A lone arginine stands among the acidic and hydrophobic side chains of a mostly helical site on an HPt domain-containing protein from Actibacterium. The sequence used here may be a single domain of that protein.

Target: MTGEITMMGTSGYDEKMQTAILAVRGRFVGSLAGRLEAMDRIMLQLEAGLVSDDALTHVAADAHKIRGLAKTLGFAELGELAGNVENAVNAFLAKTDAAPARAELFAMIDALLDQMDQVQSGD

Starting design, a 66-residue minibinder: MISEEDKKRLREIYRELEEIDAKLRRIIQKYKYSDDPAGIIIRIISREALLAVLKAAREIRRVLRE

The predicted pose of the binder on its target:
Amino acid sequence: MTGEITMMGTSGYDEKMQTAILAVRGRFVGSLAGRLEAMDRIMLQLEAGLVSDDALTHVAADAHKIRGLAKTLGFAELGELAGNVENAVNAFLAKTDAAPARAELFAMIDALLDQMDQVQSGD
Amino acid sequence: MISEEDKKRLREIYRELEEIDAKLRRIIQKYKYSDDPAGIIIRIISREALLAVLKAAREIRRVLRE
Repeated sequence: MTGEITMMGTSGYDEKMQTAILAVRGRFVGSLAGRLEAMDRIMLQLEAGLVSDDALTHVAADAHKIRGLAKTLGFAELGELAGNVENAVNAFLAKTDAAPARAELFAMIDALLDQMDQVQSGD
Repeated sequence: MISEEDKKRLREIYRELEEIDAKLRRIIQKYKYSDDPAGIIIRIISREALLAVLKAAREIRRVLRE
């Protein structure tokens, strides 16, 4: 019963900072649903043969944006998956020696989508 | 272990899911500017169905890779 919130000894400055961080975090989580839908649709269309692999540039762009904020906002696993996807898509499209096979790349993307789904649903 | 026949069936289902996604998007667009209760409900239900379709497609992709 004495597990006090340590913030009670914090200045009003620290309280305003924590409130701002929570607001940014909430907006980030709220943005994941739209990104998830868009990326899931790209994967649906890619595997259905309706768009070329160039559509993966949109996946890399979204992964880049997620990578930029996720770790700072407390979503370390999401940020790691996003970074791996961004790097793998770029290597795949550039056809470098580090490029994964197409099936491996798609598995990495779907793992990122699974994690986005868990985060946006509050799991 | 998934047979080659069942993999073929799953690929056919996957293409059907893409068609359903397209149809659901058209319904959502048709009621995009509706502010009556029926139109709002149709958009919400169609969007929930669309999200389920996209998730089902993701699961089929996982199964077909194994």

Nothing was measured in a lab: the structures are computed, and so is the effect of each step.

That arginine is the target's R41. The binder's first helix meets it with D21 and R25, while Y14 and E18 lie against the target around L44 and A48. The binder's second helix faces the target's acidic E37, D40, D110, D114 and D117. Every change is made in the binder, on the running best, which begins as the starting design.

What does L50→V/L54→I/E59→K do? It is predicted to diminish binding sharply. V50 gives up the target's E37 and only grazes its R41, I54 loses R41, and K59 finds no steady partner. Binder Y14 also loses its hold on target A48 and its hydrogen bond to the L44 backbone. The two β-branched side chains may fit less well, outweighing any relief from removing E59's negative charge near target D114.

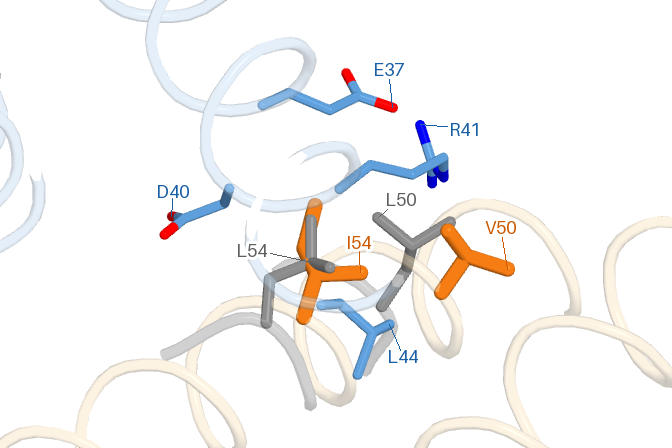
L54→I and L50→V beside target E37, D40, R41 and L44, with old side chains gray, new ones orange and target residues blue. These views use one predicted model apiece and draw its polar contacts as dashes; a bond that most other predictions lack is treated as absent in the text.

How does R15→L/L50→I/L54→H fare? The prediction is essentially level, and the running best stays. L15 reaches target A48, where arginine had no steady contact. H54 keeps leucine's contacts with target E37, D40 and R41, while I50 only brushes E37. Salt bridges from binder D21 to target R41 and binder R61 to target D40 disappear, so gains and losses may cancel.

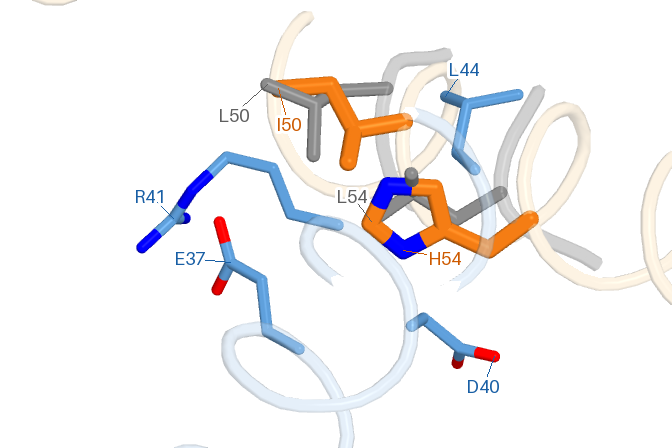
L54→H and L50→I with target E37, D40, R41 and L44.

What follows from Y14→K/K55→V/R58→L? The variant comes out far behind in the prediction, with no reliable placement on the target. Y14 had hydrogen-bonded to the backbone of target M43 and L44, K55 had paired with target D117, and R58 with target D40, D114 and D117. Valine and leucine cannot balance those acids, and lysine lacks tyrosine's broad ring, so both helices probably lose their grip.

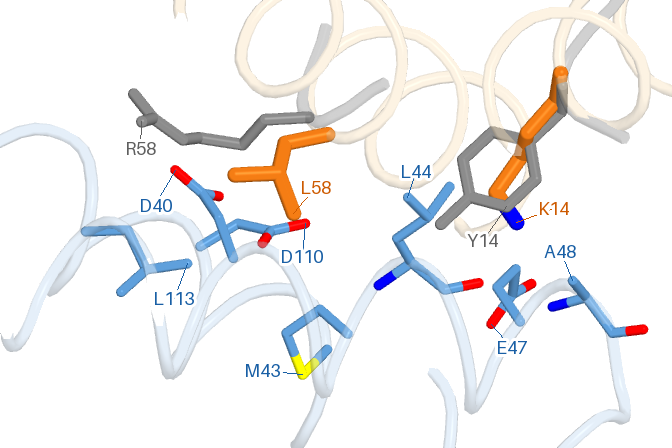
R58→L and Y14→K laid onto the earlier pose, near target D40, M43, L44, E47, A48, D110 and L113.

And with L51→F/R58→T/E59→L? The predicted effect is strongly negative, and the binding mode becomes uncertain. Threonine is too short and too neutral to reproduce R58's salt bridges, a plausible cause. The added bulk at binder position 51, which lay against target E37, could also contribute.

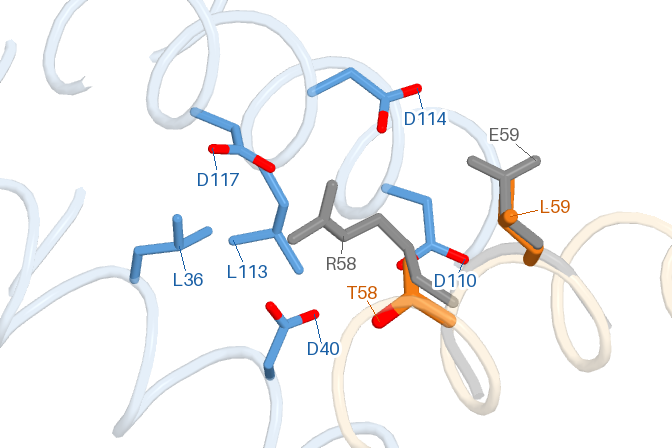
R58→T and E59→L laid onto the earlier pose, with target L36, D40, D110, L113, D114 and D117.

Where does E18→D/L50→W/R61→N leave the design? Far behind in the prediction, without a dependable docked structure. Binder R61 had paired with target D40 and D110 while resting on M43 and E47. Asparagine has neither that reach nor that charge. Aspartate also shortens the side chain that touched the target's L44, A48 and L50, and tryptophan may crowd its E37.

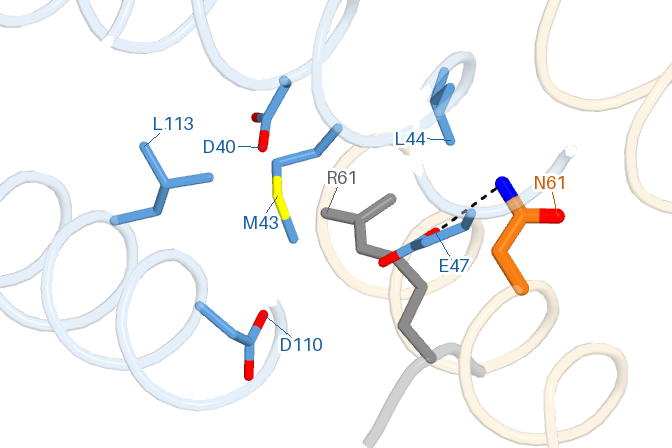
R61→N with target D40, M43, L44, E47, D110 and L113.

What is the effect of D21→S/E59→P/R61→A? It is expected to reduce affinity greatly, and no clear pose emerges. Serine removes the charge that paired with target R41, and alanine removes the one that paired with target D40 and D110. Proline, lacking a backbone NH, may also disrupt the binder's second helix.

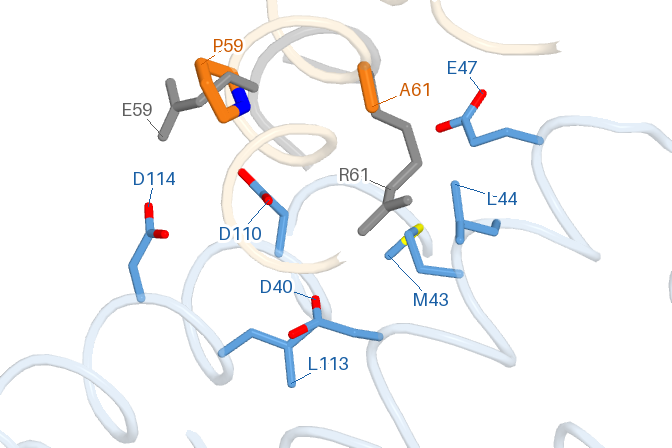
R61→A and E59→P near target D40, M43, L44, E47, D110, L113 and D114.

What does the prediction make of D21→E/R47→Y/R62→N? It puts the variant well behind and cannot place it with confidence. Binder R47 and R62 had formed salt bridges with target E37 and D114, which neutral replacements cannot do. Glutamate keeps D21's charge, but its extra length may suit target R41 less well.

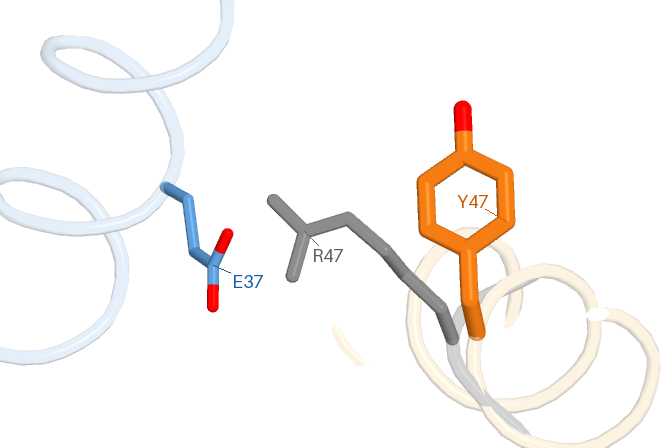
R47→Y laid onto the earlier pose, beside target E37.

What happens with Y14→D/D21→L/R25→L? Predicted binding falls steeply, and the binder adopts a different pose. D14 makes a salt bridge and a backbone hydrogen bond with target R27, L21 touches target V24 and R27, and L25 touches target M8 and V24. These residues previously sat around the target's R41 and L44. New contacts elsewhere evidently need not replace the ones given up.

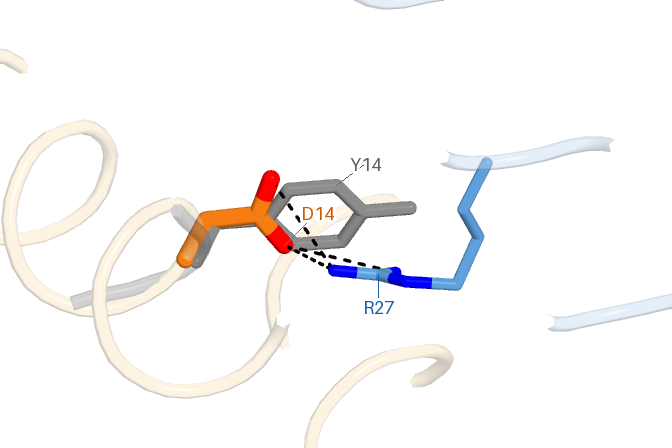
Y14→D and target R27, with the old binder laid onto the new pose.

How does Y14→A/D21→V/R61→Q compare? The predicted effect is large and negative, with the pose left unresolved. Alanine strips away the ring that covered target L44, E47 and A48. Valine cannot pair with target R41, and glutamine offers no charge to target D40 or D110. Any of these losses could be responsible.

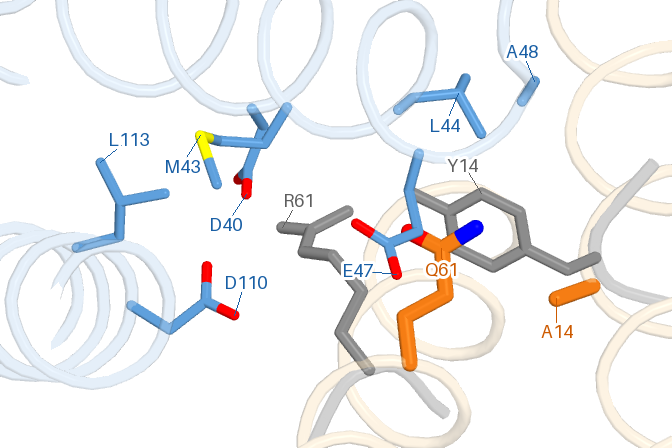
R61→Q and Y14→A laid onto the earlier pose, with target D40, M43, L44, E47, A48, D110 and L113.

What about D21→E/R25→L/R62→E? This is predicted to diminish binding severely, leaving no trustworthy complex. Leucine removes a positive charge close to target R41, but glutamate at binder position 62 turns a salt bridge with target D114 into a likely repulsion. D21→E is present again, so its share remains unknown.

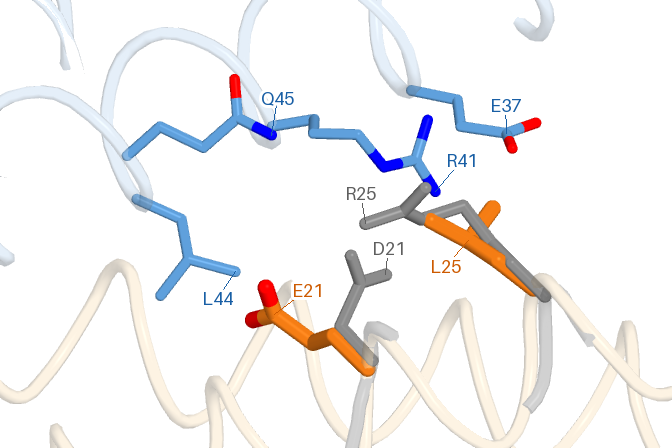
R25→L and D21→E laid onto the earlier pose, near target E37, R41, L44 and Q45.

What comes of E18→V/R47→S/L50→I? Predicted binding is about unchanged, so the starting design remains the running best. V18 keeps target L44 but no longer reaches the target's A48 or L50. I50 still touches target E37, and binder L54 gains L44. S47 loses the salt bridge to E37, which suggests that this pairing is dispensable or that the other changes compensate.

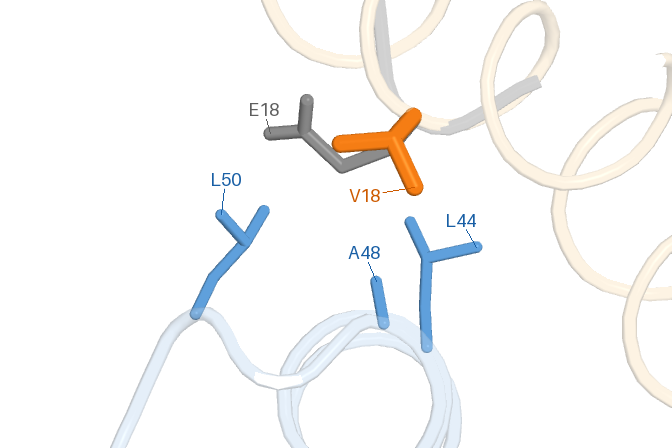
E18→V with the target's L44, A48 and L50.

How does R25→W/L51→F/R61→M turn out? Affinity is expected to drop greatly, and the binder finds no convincing position. Methionine is long and flexible like arginine, but cannot form salt bridges with target D40 and D110. The new rings may also be too bulky where R25 met target R41 and L51 met target E37.

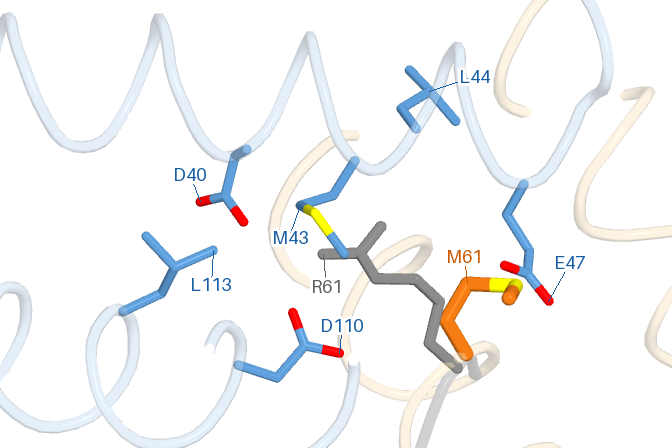
R61→M laid onto the earlier pose, with target D40, M43, L44, E47, D110 and L113.

What results from R15→K/E18→F/R61→K? The variant comes out far behind in the prediction. K15, like arginine, has no steady contact, and F18 adds target Q45 to glutamate's contacts. K61 pairs with target E47 instead of D40 and D110, while binder R58 loses its bridge to target D117 and binder Y14 loses target A48. Charge alone may not suffice at position 61, though the large F18 could also be shifting the interface.

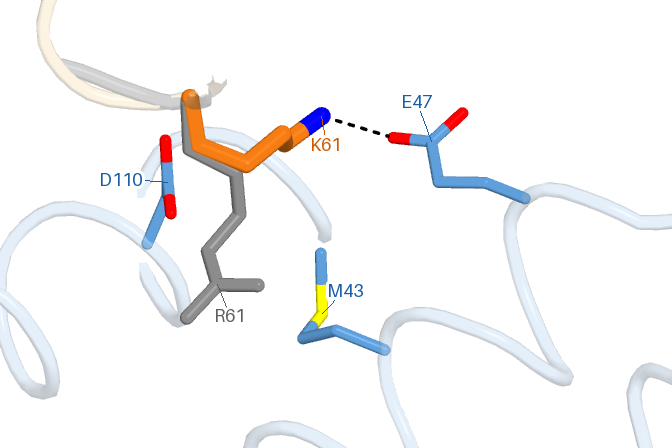
R61→K with target M43, E47 and D110, the old binder laid onto the new pose.

What does R15→L/L54→H/K55→R bring? It is predicted to boost binding and becomes the running best. L15 adds a hydrophobic contact with target A48, H54 lies against target E37 and D40, and R55 keeps lysine's bridge to target D117. Binder D21 and R61 lose their bridges to target R41 and D40, and binder L51 slips off E37, so the contacts do not readily explain the gain. L15 and H54 were level when combined with L50→I, which hints that arginine's broader charged group suits D117, but no variant isolates it.

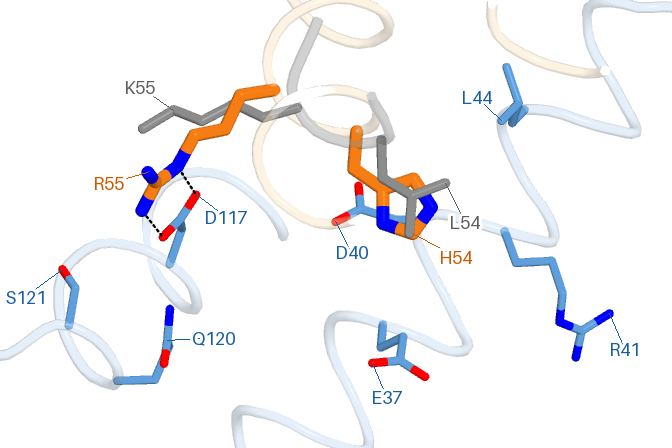
L54→H and K55→R with target E37, D40, R41, L44, D117, Q120 and S121.

On this new background, what does E18→V/R25→K/L50→I do? It is expected to enhance affinity, and these changes are carried forward too. V18 narrows its contacts to target L44, and I50 stays on target E37. K25 still puts a positive charge near target R41, but binder D21 regains its salt bridge there and H54 now touches R41. Lysine may leave more room for that arginine, although V18 and I50, level earlier alongside R47→S, could share the credit.

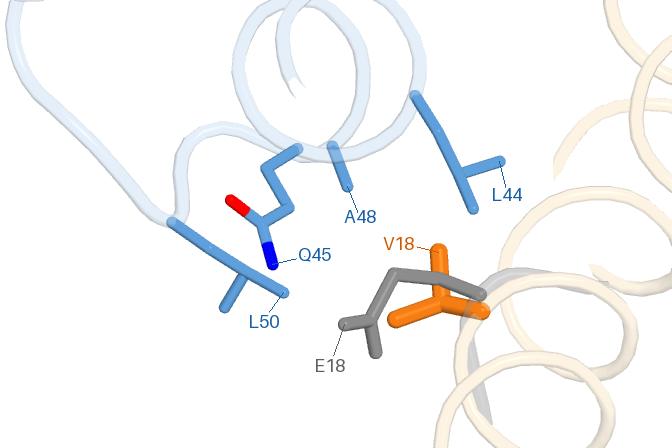
E18→V with the target's L44, Q45, A48 and L50.

What is the outcome of R55→A/R58→Y/R61→Y? The predicted effect is heavily negative, with no settled pose. These arginines had together paired with target D40, D110, D114 and D117. Tyrosine can donate a hydrogen bond, but neither it nor alanine offsets the charge of that acidic patch, which probably accounts for the loss.

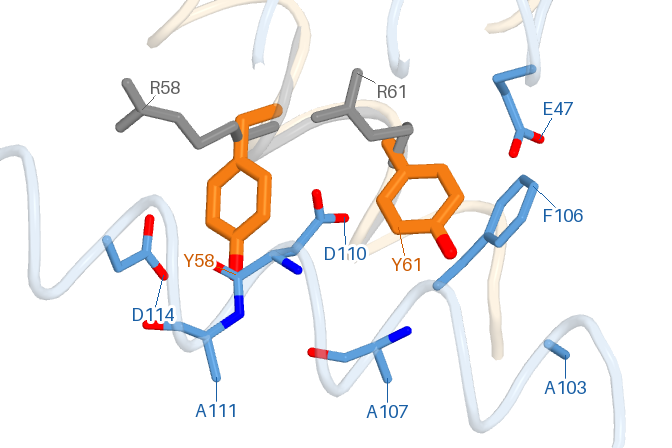
R58→Y and R61→Y laid onto the earlier pose, near target E47, A103, F106, A107, D110, A111 and D114.

How does L51→K/R55→H/R61→N perform? It trails the running best by a wide margin in the prediction, and its placement is uncertain. Binder L51 had only skimmed target L36, D117 and Q120. Histidine, shorter and mostly neutral, is a poor substitute in the bridge to target D117, and asparagine cannot keep the bridge to target D110. The charge added at position 51 does not appear to compensate.

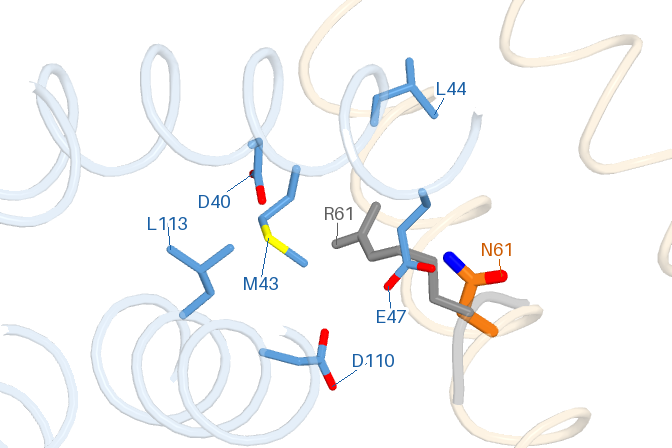
R61→N with target D40, M43, L44, E47, D110 and L113.

The best design overall carries R15→L/E18→V/R25→K/L50→I/L54→H/K55→R. It comes out far ahead of the start in the prediction, with a confidently modelled interface.

Final design: MISEEDKKRLREIYLELVEIDAKLKRIIQKYKYSDDPAGIIIRIISREAILAVHRAAREIRRVLRE

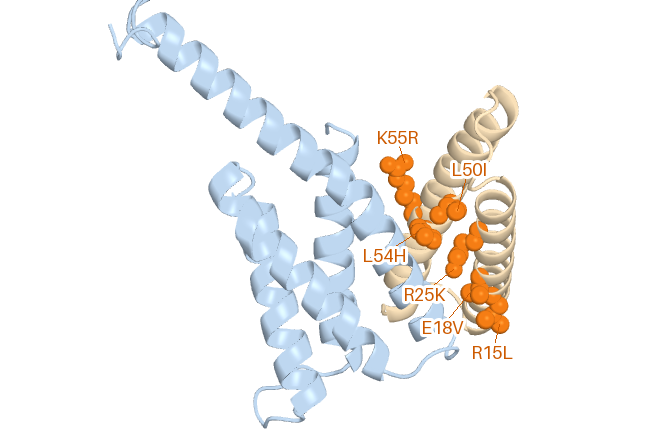
The whole final complex, target pale blue and binder pale orange, with side chains that differ from the start as orange spheres.

For this target, the predictions favor long, positive side chains over the acidic patch: binder R58 for target D40, D114 and D117, R55 for D117, R62 for D114, and R61 and R65 for D110. On the first helix they favor Y14 against the target's M43 and L44 backbone, aliphatic L15 and V18 on its A48 and L44, and the short acid D21 facing its R41, with K25 alongside. Binder I50 and H54 cover the target around E37, while the bridge from binder R47 looks less essential.

The predictions argue against neutral or acidic replacements at binder positions 55, 58, 61 and 62, against even lysine at 61, and against giving up Y14 or D21. Large aromatic rings at 18, 25, 50 and 51 appear only in variants predicted to bind much more weakly. Because every step combines several changes, these preferences are patterns across variants, and none is established for a single residue alone.